Fitting a nanobody to an Arabidopsis cyclase-like protein

A surface that mixes oily side chains with glutamates and exposed backbone poses a chemical problem: a binder has to cover the nonpolar parts without leaving the polar groups cut off from water and short of partners. Here that surface belongs to the probable RNA 3'-terminal phosphate cyclase-like protein of Arabidopsis thaliana, and the binder is a 118-residue nanobody. Nothing is measured in a lab; every structure and outcome is a computer prediction.

The target sequence: MVMMKKMKGSQSFRQRLLLSTLSSTPISIDEIRADETIPGLRPHEVNLLRLLEIVTDDAVVDINETGTRLKYKPGTIVGGKNLVHSCSLSRSIGYYLEPLLLLGLFGKKPLSIRLKGITNDPRDASVDTFRSTTLNIIKRFGVPAEDLELKIEARGVAPNGGGEVLLTVPNIKTLSAVHWVEEGMVKKIRGTTFSTRVTSDFEHSMRFAARGIFNNLLPDVHIFQDHRAGAQAGKSPGYGISLAAETTTGCFISADTTVSCERPDETGELDVEKKERSPAEDTGVEVASWLLQEIEKGGVVDSTHQGLLFLLCALSEQDVSKVRVGTLSPYAVETLRNIKEFLGVKFAIKPDPLTGTVILKCTGSGLINLSRKLS

The starting nanobody: EVQLVESGGGLVQPGRSLTLSCAASGFTFSSYAYGWYRQAPGKQRELVAAISGGSTYYADSVKGRFTISRDNAKNSIYLQMNSLRPEDTALYYCARGRKYFVTYFDYWGQGTQVTVSS

At the start, the nanobody's CDR2 loop lies against target G184 and M185, while CDR3 reaches from that same target loop to helical residues including L217, I295 and E296. Every residue numbered above 180 is the target's, and all substitutions are in the binder. Each mutant is made from and compared with the parent, the best design so far.

The first mutant is Y57I, in CDR2, where the tyrosine only grazes target M185. It outperforms the starting design in silico and becomes the parent. The isoleucine packs against M185, probably because a compact aliphatic group fits beside the methionine more easily than a long, flat ring.

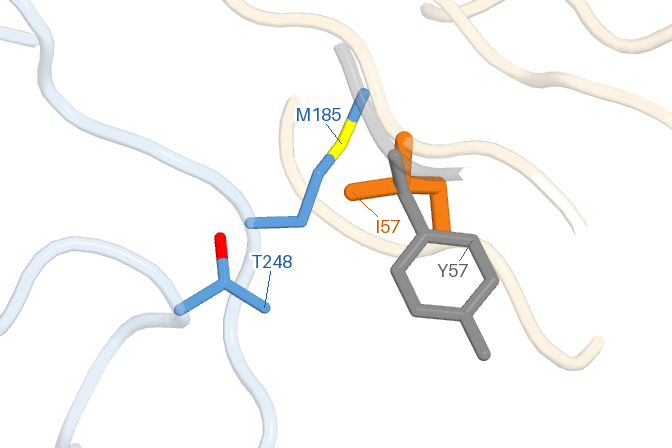
Y57I with target M185 and T248, showing the old side chain in gray, the new one in orange and target residues in blue. These views use one predicted model apiece and draw its polar contacts as dashes; the text counts only contacts that most of the models share.

F101Y adds a hydroxyl to a CDR3 phenylalanine that sits among target V186, L217, L292 and I295. Predicted affinity decreases, so F101 stays. The tyrosine loses L292 while keeping the other contacts, which suggests that this nonpolar cluster accommodates a polar tip poorly.

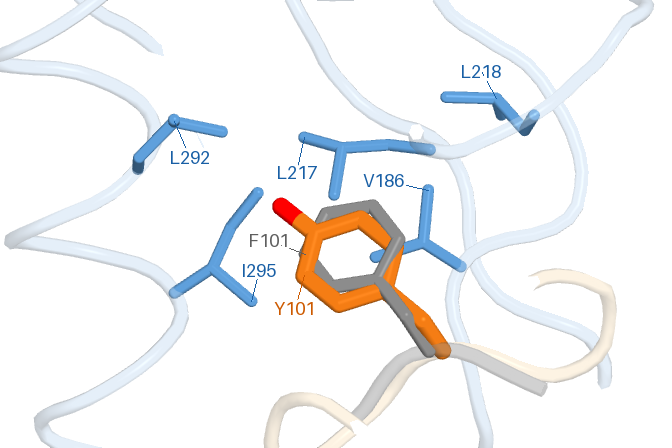
F101Y among target V186, L217, L218, L292 and I295.

The next mutant combines S52T in CDR2 with T103P and Y107S in CDR3. In the parent, S52 touches target M185, T103 rests on L218 and P219, and Y107 has no lasting contact. The rank is about the same, and the parent is kept. T52 still meets M185, but P103 loses steady contact. Elsewhere, new packing by binder A50 and I57 may offset contacts lost by K99 and Y104.

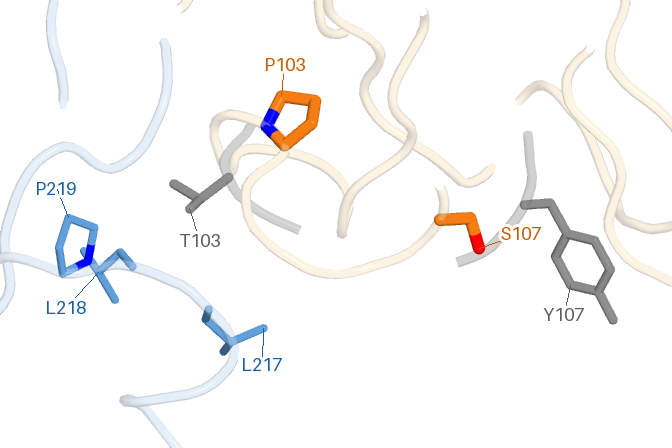
T103P and Y107S, with target L217, L218 and P219.

S55A removes a CDR2 hydroxyl that hydrogen-bonds to the backbone of target G184. The modelled interaction is essentially unchanged, and the serine stays. Alanine gives up the bond but lies against G184 and M185, so either the bond is worth little here or the packing compensates.

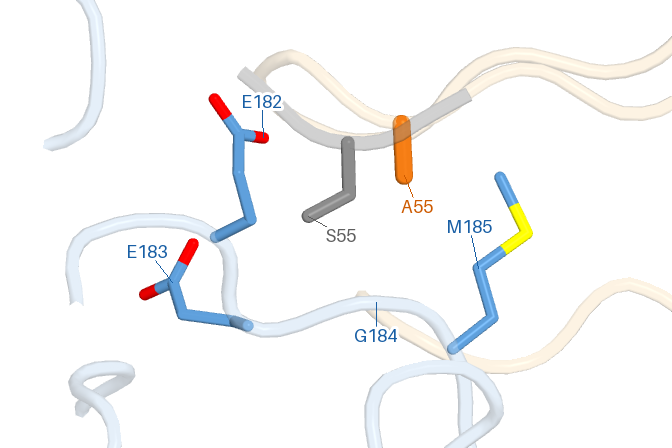
S55A beside target E182, E183, G184 and M185.

Y104M replaces a CDR3 ring that rests on target N216 and L217. The mutant probably ranks lower and is set aside. Methionine reaches the same residues, and binder A50 and I57 even gain contacts, so the contacts offer no clear explanation. A rigid ring may simply cover this patch better.

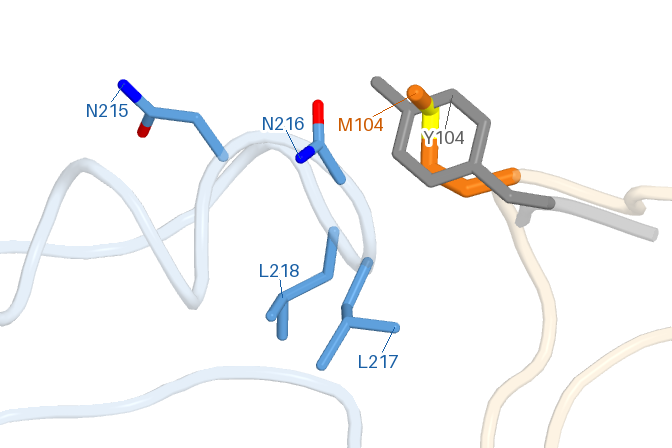
Y104M next to target N215, N216, L217 and L218.

A33S adds a hydroxyl in CDR1, at a position with no stable target contact. This mutant is expected to be a stronger binder and becomes the parent. The serine makes no stable contact either. An effect on loop shape is possible, but the contacts do not explain the gain.

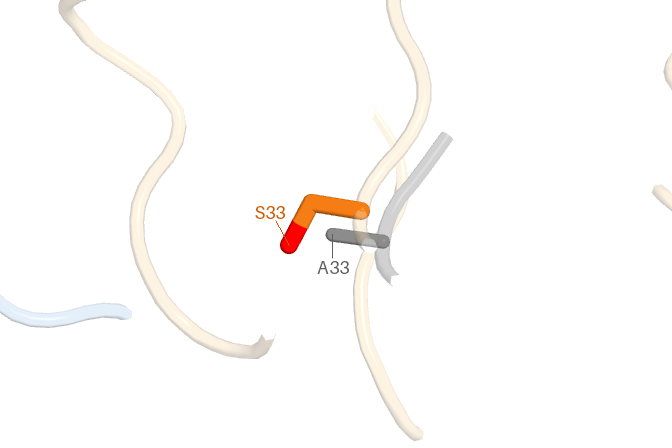
A33S, with no target residue near enough to draw.

S55K, I57Q and F101M come together. S55 bonds to the target's G184 backbone, I57 leans on M185, and F101 sits among V186, L217, L218, L292 and I295. Predicted affinity decreases sharply, and the mutant is dropped. The nanobody can no longer be placed reliably on the target. Crowding at 55, polarity at 57 and the missing ring at 101 are all plausible causes that cannot be separated here.

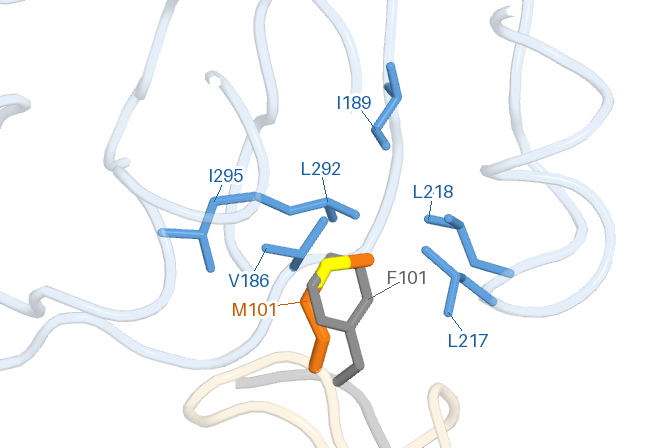
F101M among target V186, I189, L217, L218, L292 and I295.

Another mutant joins the reversal S33A with I57V and, in CDR3, F105M and Y107V. Of the old residues, only I57 consistently touches the target, at M185. It ranks slightly higher, and all four substitutions are carried forward. Valine keeps the M185 contact, and the other three remain off the interface. Binder S55 gains hydrogen bonds to target E183 but leaves M185, K99 trades its bond to T355 for packing on E296, and T103 leaves L218. The new bonds may help, though no single substitution can claim them.

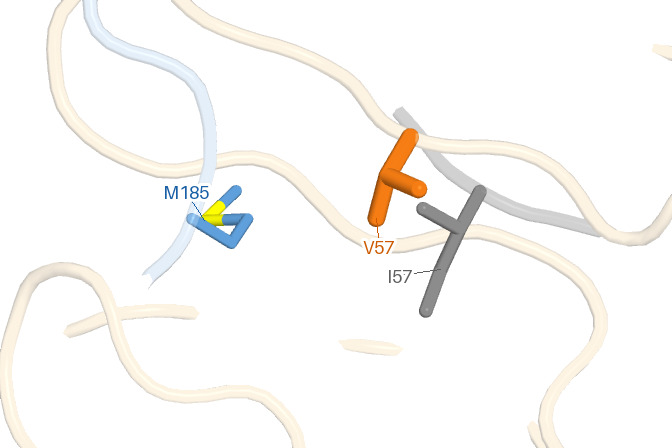
I57V beside target M185.

S31A, T56H and T103L alter all three CDRs. S31 and T56 only brush target E296 and E182, respectively, while T103 now hydrogen-bonds to the L217 backbone and touches P219. The mutant underperforms in silico and is discarded. A31 has no steady contact, H56 remains marginal, and L103 lies on L218 and P219 without the threonine's bond. Binder Y104 gains a backbone bond to L217, while N72 and K99 lose contacts with L354 and E296. The cost could come from several places.

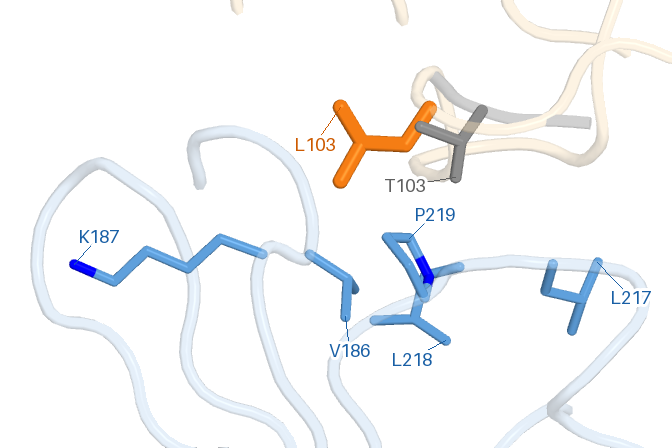
T103L with target V186, K187, L217, L218 and P219.

Y34M, V57I and T103D change a CDR1 tyrosine with no steady target contact, the valine on M185, and the threonine bonded to L217. Predicted affinity holds about level, so the parent stands. I57 reaches both M185 and T248, and D103 lies against L218 and P219. Again Y104 gains its backbone bond while N72 and K99 lose contacts, and these shifts may roughly cancel.

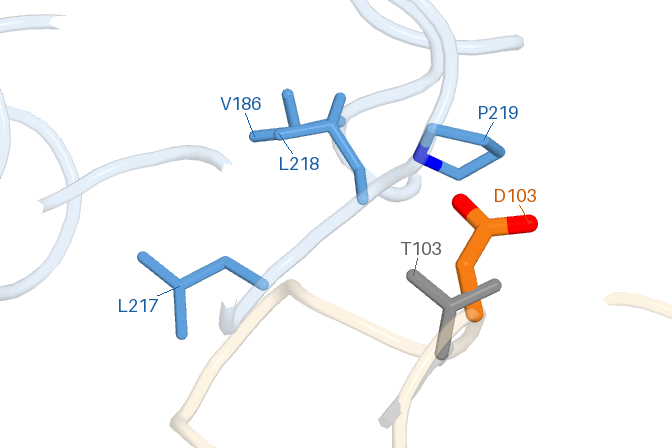
T103D with target V186, L217, L218 and P219.

A related mutant carries Y34M, V57M and T103D, starting from the same contacts with target M185, L217 and P219. The modelled interaction gets slightly stronger, making this the parent. M57 packs against M185, D103 meets L218 and P219, and binder K99 regains its bond to the T355 backbone. Only position 57 differs from the previous mutant, so methionine seems to have a small edge in this setting, perhaps through its flexibility.

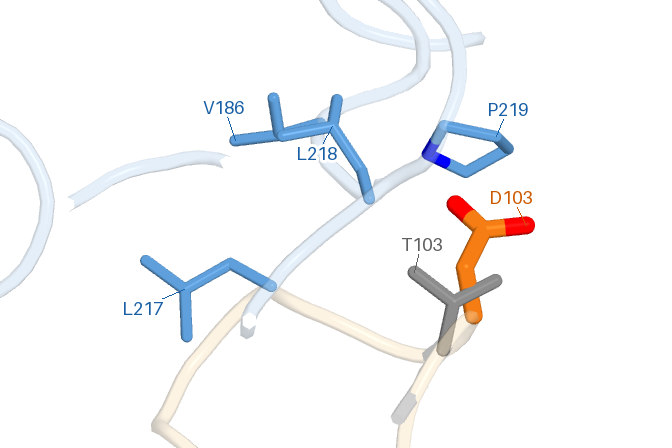
T103D beside target V186, L217, L218 and P219.

M34Y restores the CDR1 tyrosine, and R96K swaps one positive residue for another at the base of CDR3. Neither old residue has a steady target contact. The mutant ties with the parent in silico and is not adopted. Both new residues stay off the target. Binder G54 gains a backbone bond to E183 and M57 reaches T248, possibly balancing the loss of K99's bond to T355.

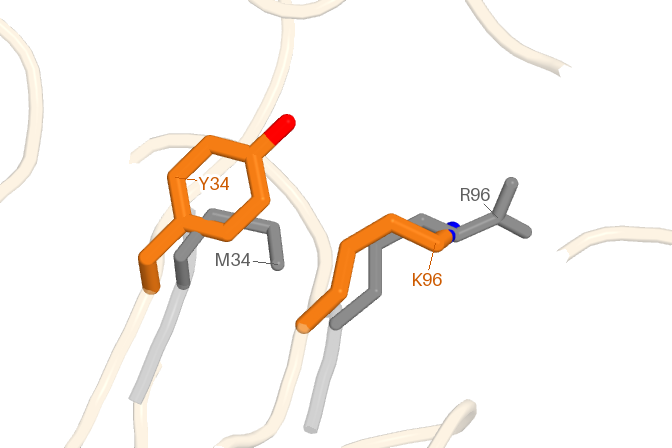
M34Y and R96K, with no target residue near enough to draw.

G53E puts a charged side chain on a CDR2 glycine that skims target T355. The result is expected to be a weaker binder, and the glycine stays. The glutamate packs against T355, but binder K99 loses its bond there, S52 leaves M185, and Y100 leaves E296. The added bulk or charge may nudge both loops out of position.

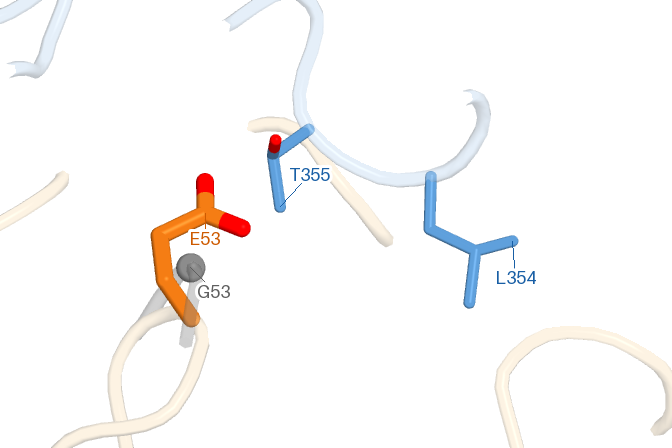
G53E near target L354 and T355.

Y100V replaces a CDR3 tyrosine that hydrogen-bonds to target E183, packs against E183, I295, E296 and G298, and pairs backbone to backbone with V186. The mutant ranks far lower and is rejected. No dependable binding geometry emerges. Valine presumably cannot span the gap between the target's loop and helix, and it has no hydroxyl to offer E183.

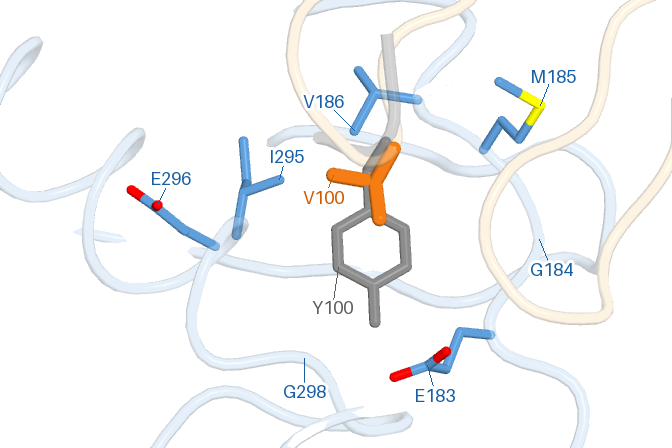
Y100V with target E183, G184, M185, V186, I295, E296 and G298.

M57I and R96A change the methionine on target M185 and an arginine with no persistent contact. Predicted affinity hardly moves, and the parent is retained. Isoleucine keeps the M185 contact, A96 stays off the target, and G54 gains its backbone bond to E183. The positive charge at 96 appears dispensable in this combination.

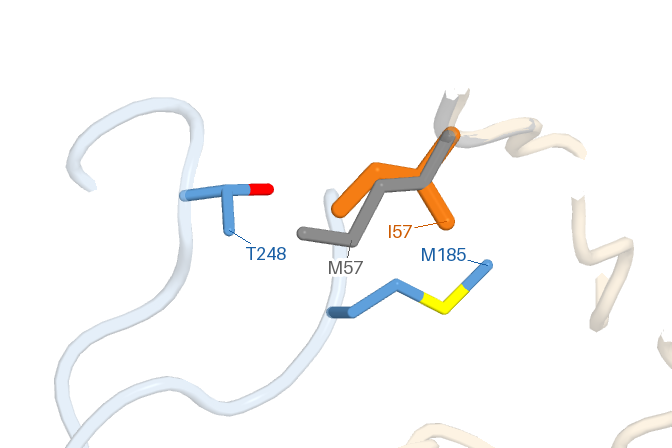
M57I beside target M185 and T248.

R96K on its own changes that same noncontacting arginine. It ranks about level with the parent and is not kept. Lysine makes no steady contact either. The bond from binder G54 to target E183 appears again, so that bond alone seems insufficient to lift a design.

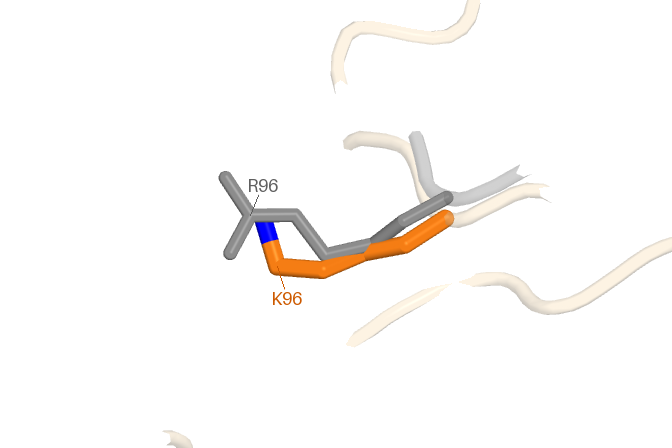
R96K, with no target residue near enough to draw.

M34L and M57I replace two methionines, the first without a steady contact and the second on target M185. Predicted affinity increases slightly, and both substitutions enter the parent. L34 stays off the target, I57 holds M185, G54 bonds to E183, and Y104 loses a contact with N215. Since M57I gives no gain alongside R96A, the leucine may be helping from within the nanobody, but it is never tested alone.

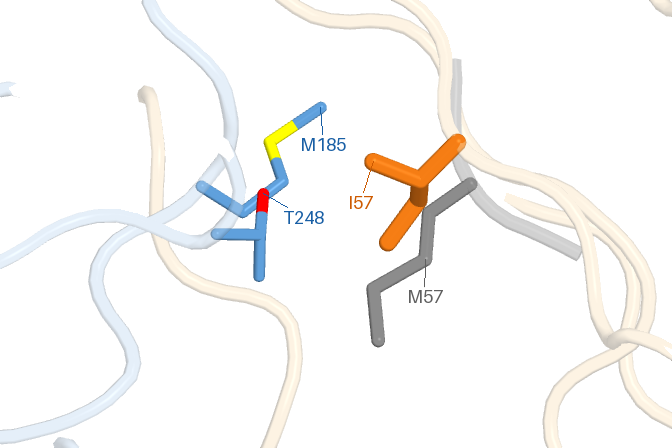
M57I with target M185 and T248.

S55K, I57W and R98M alter a serine bonded to target E183 and G184, the isoleucine on M185, and a CDR3 arginine lying against L217 and L292. The modelled interaction gets much weaker, and the parent stays. The prediction finds no convincing placement for the nanobody. Lysine and tryptophan may overcrowd CDR2, although losing the arginine could also matter.

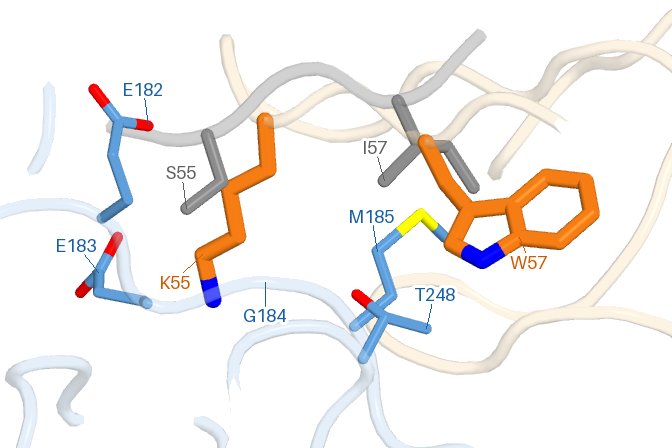
S55K and I57W with target E182, E183, G184, M185 and T248.

G54H and Y100N replace the CDR2 glycine whose backbone bonds to target E183 and the tyrosine that bridges E183 and the helix around I295. The mutant underperforms by a wide margin in silico and is dropped. H54 touches target R324, D352 and T355, with a hydrogen bond to D352. N100 keeps the backbone pairing with V186 and bonds to the I295 backbone, but the ring's packing is gone, as are the bonds to E183 from positions 54, 55 and 100. Given Y100V, the missing tyrosine is a likely cause, though the histidine may contribute.

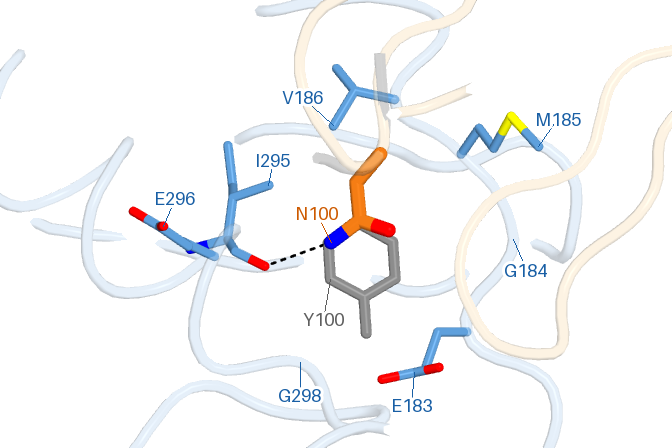
Y100N with target E183, G184, M185, V186, I295, E296 and G298.

The best design overall is the parent formed by M34L and M57I. It differs from the start by Y34L, Y57I, T103D, F105M and Y107V, ranks far higher, and has a confidently predicted interface.

Its sequence: EVQLVESGGGLVQPGRSLTLSCAASGFTFSSYALGWYRQAPGKQRELVAAISGGSTIYADSVKGRFTISRDNAKNSIYLQMNSLRPEDTALYYCARGRKYFVDYMDVWGQGTQVTVSS

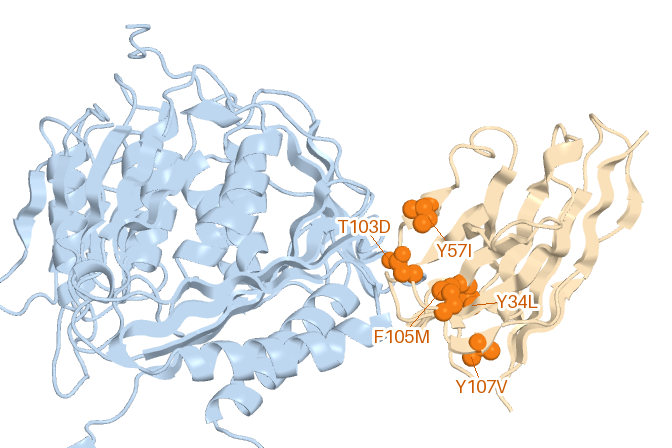
The whole final complex, with the target in pale blue, the binder in pale orange and side chains that differ from the start as orange spheres.

For this target, the predictions favor two neighboring aromatic residues in CDR3. Y100 supplies both a ring against target I295, E296 and G298 and a hydrogen bond to E183. F101 supplies a wholly nonpolar ring for the cluster of V186, L217, L218, L292 and I295, where even an added hydroxyl lowers predicted affinity. Tyrosine is probably also preferable to methionine at 104, while position 103 accepts threonine or aspartate.

In CDR2, the predictions favor a medium-sized nonpolar residue at 57 against target M185, with little to choose among isoleucine, valine and methionine. Nearby positions do best when small: glycine at 53 and 54, and serine or alanine at 55. Changes away from the interface accompany several gains, for reasons the contacts leave unclear.

The clearest things to avoid are a small side chain at 100, a polar tip at 101 and glutamate at 53. Histidine at 54, lysine at 55, and glutamine or tryptophan at 57 are suspect, though they appear only alongside other substitutions. In these models, extra contacts at the rim do not make up for disturbing the aromatic center.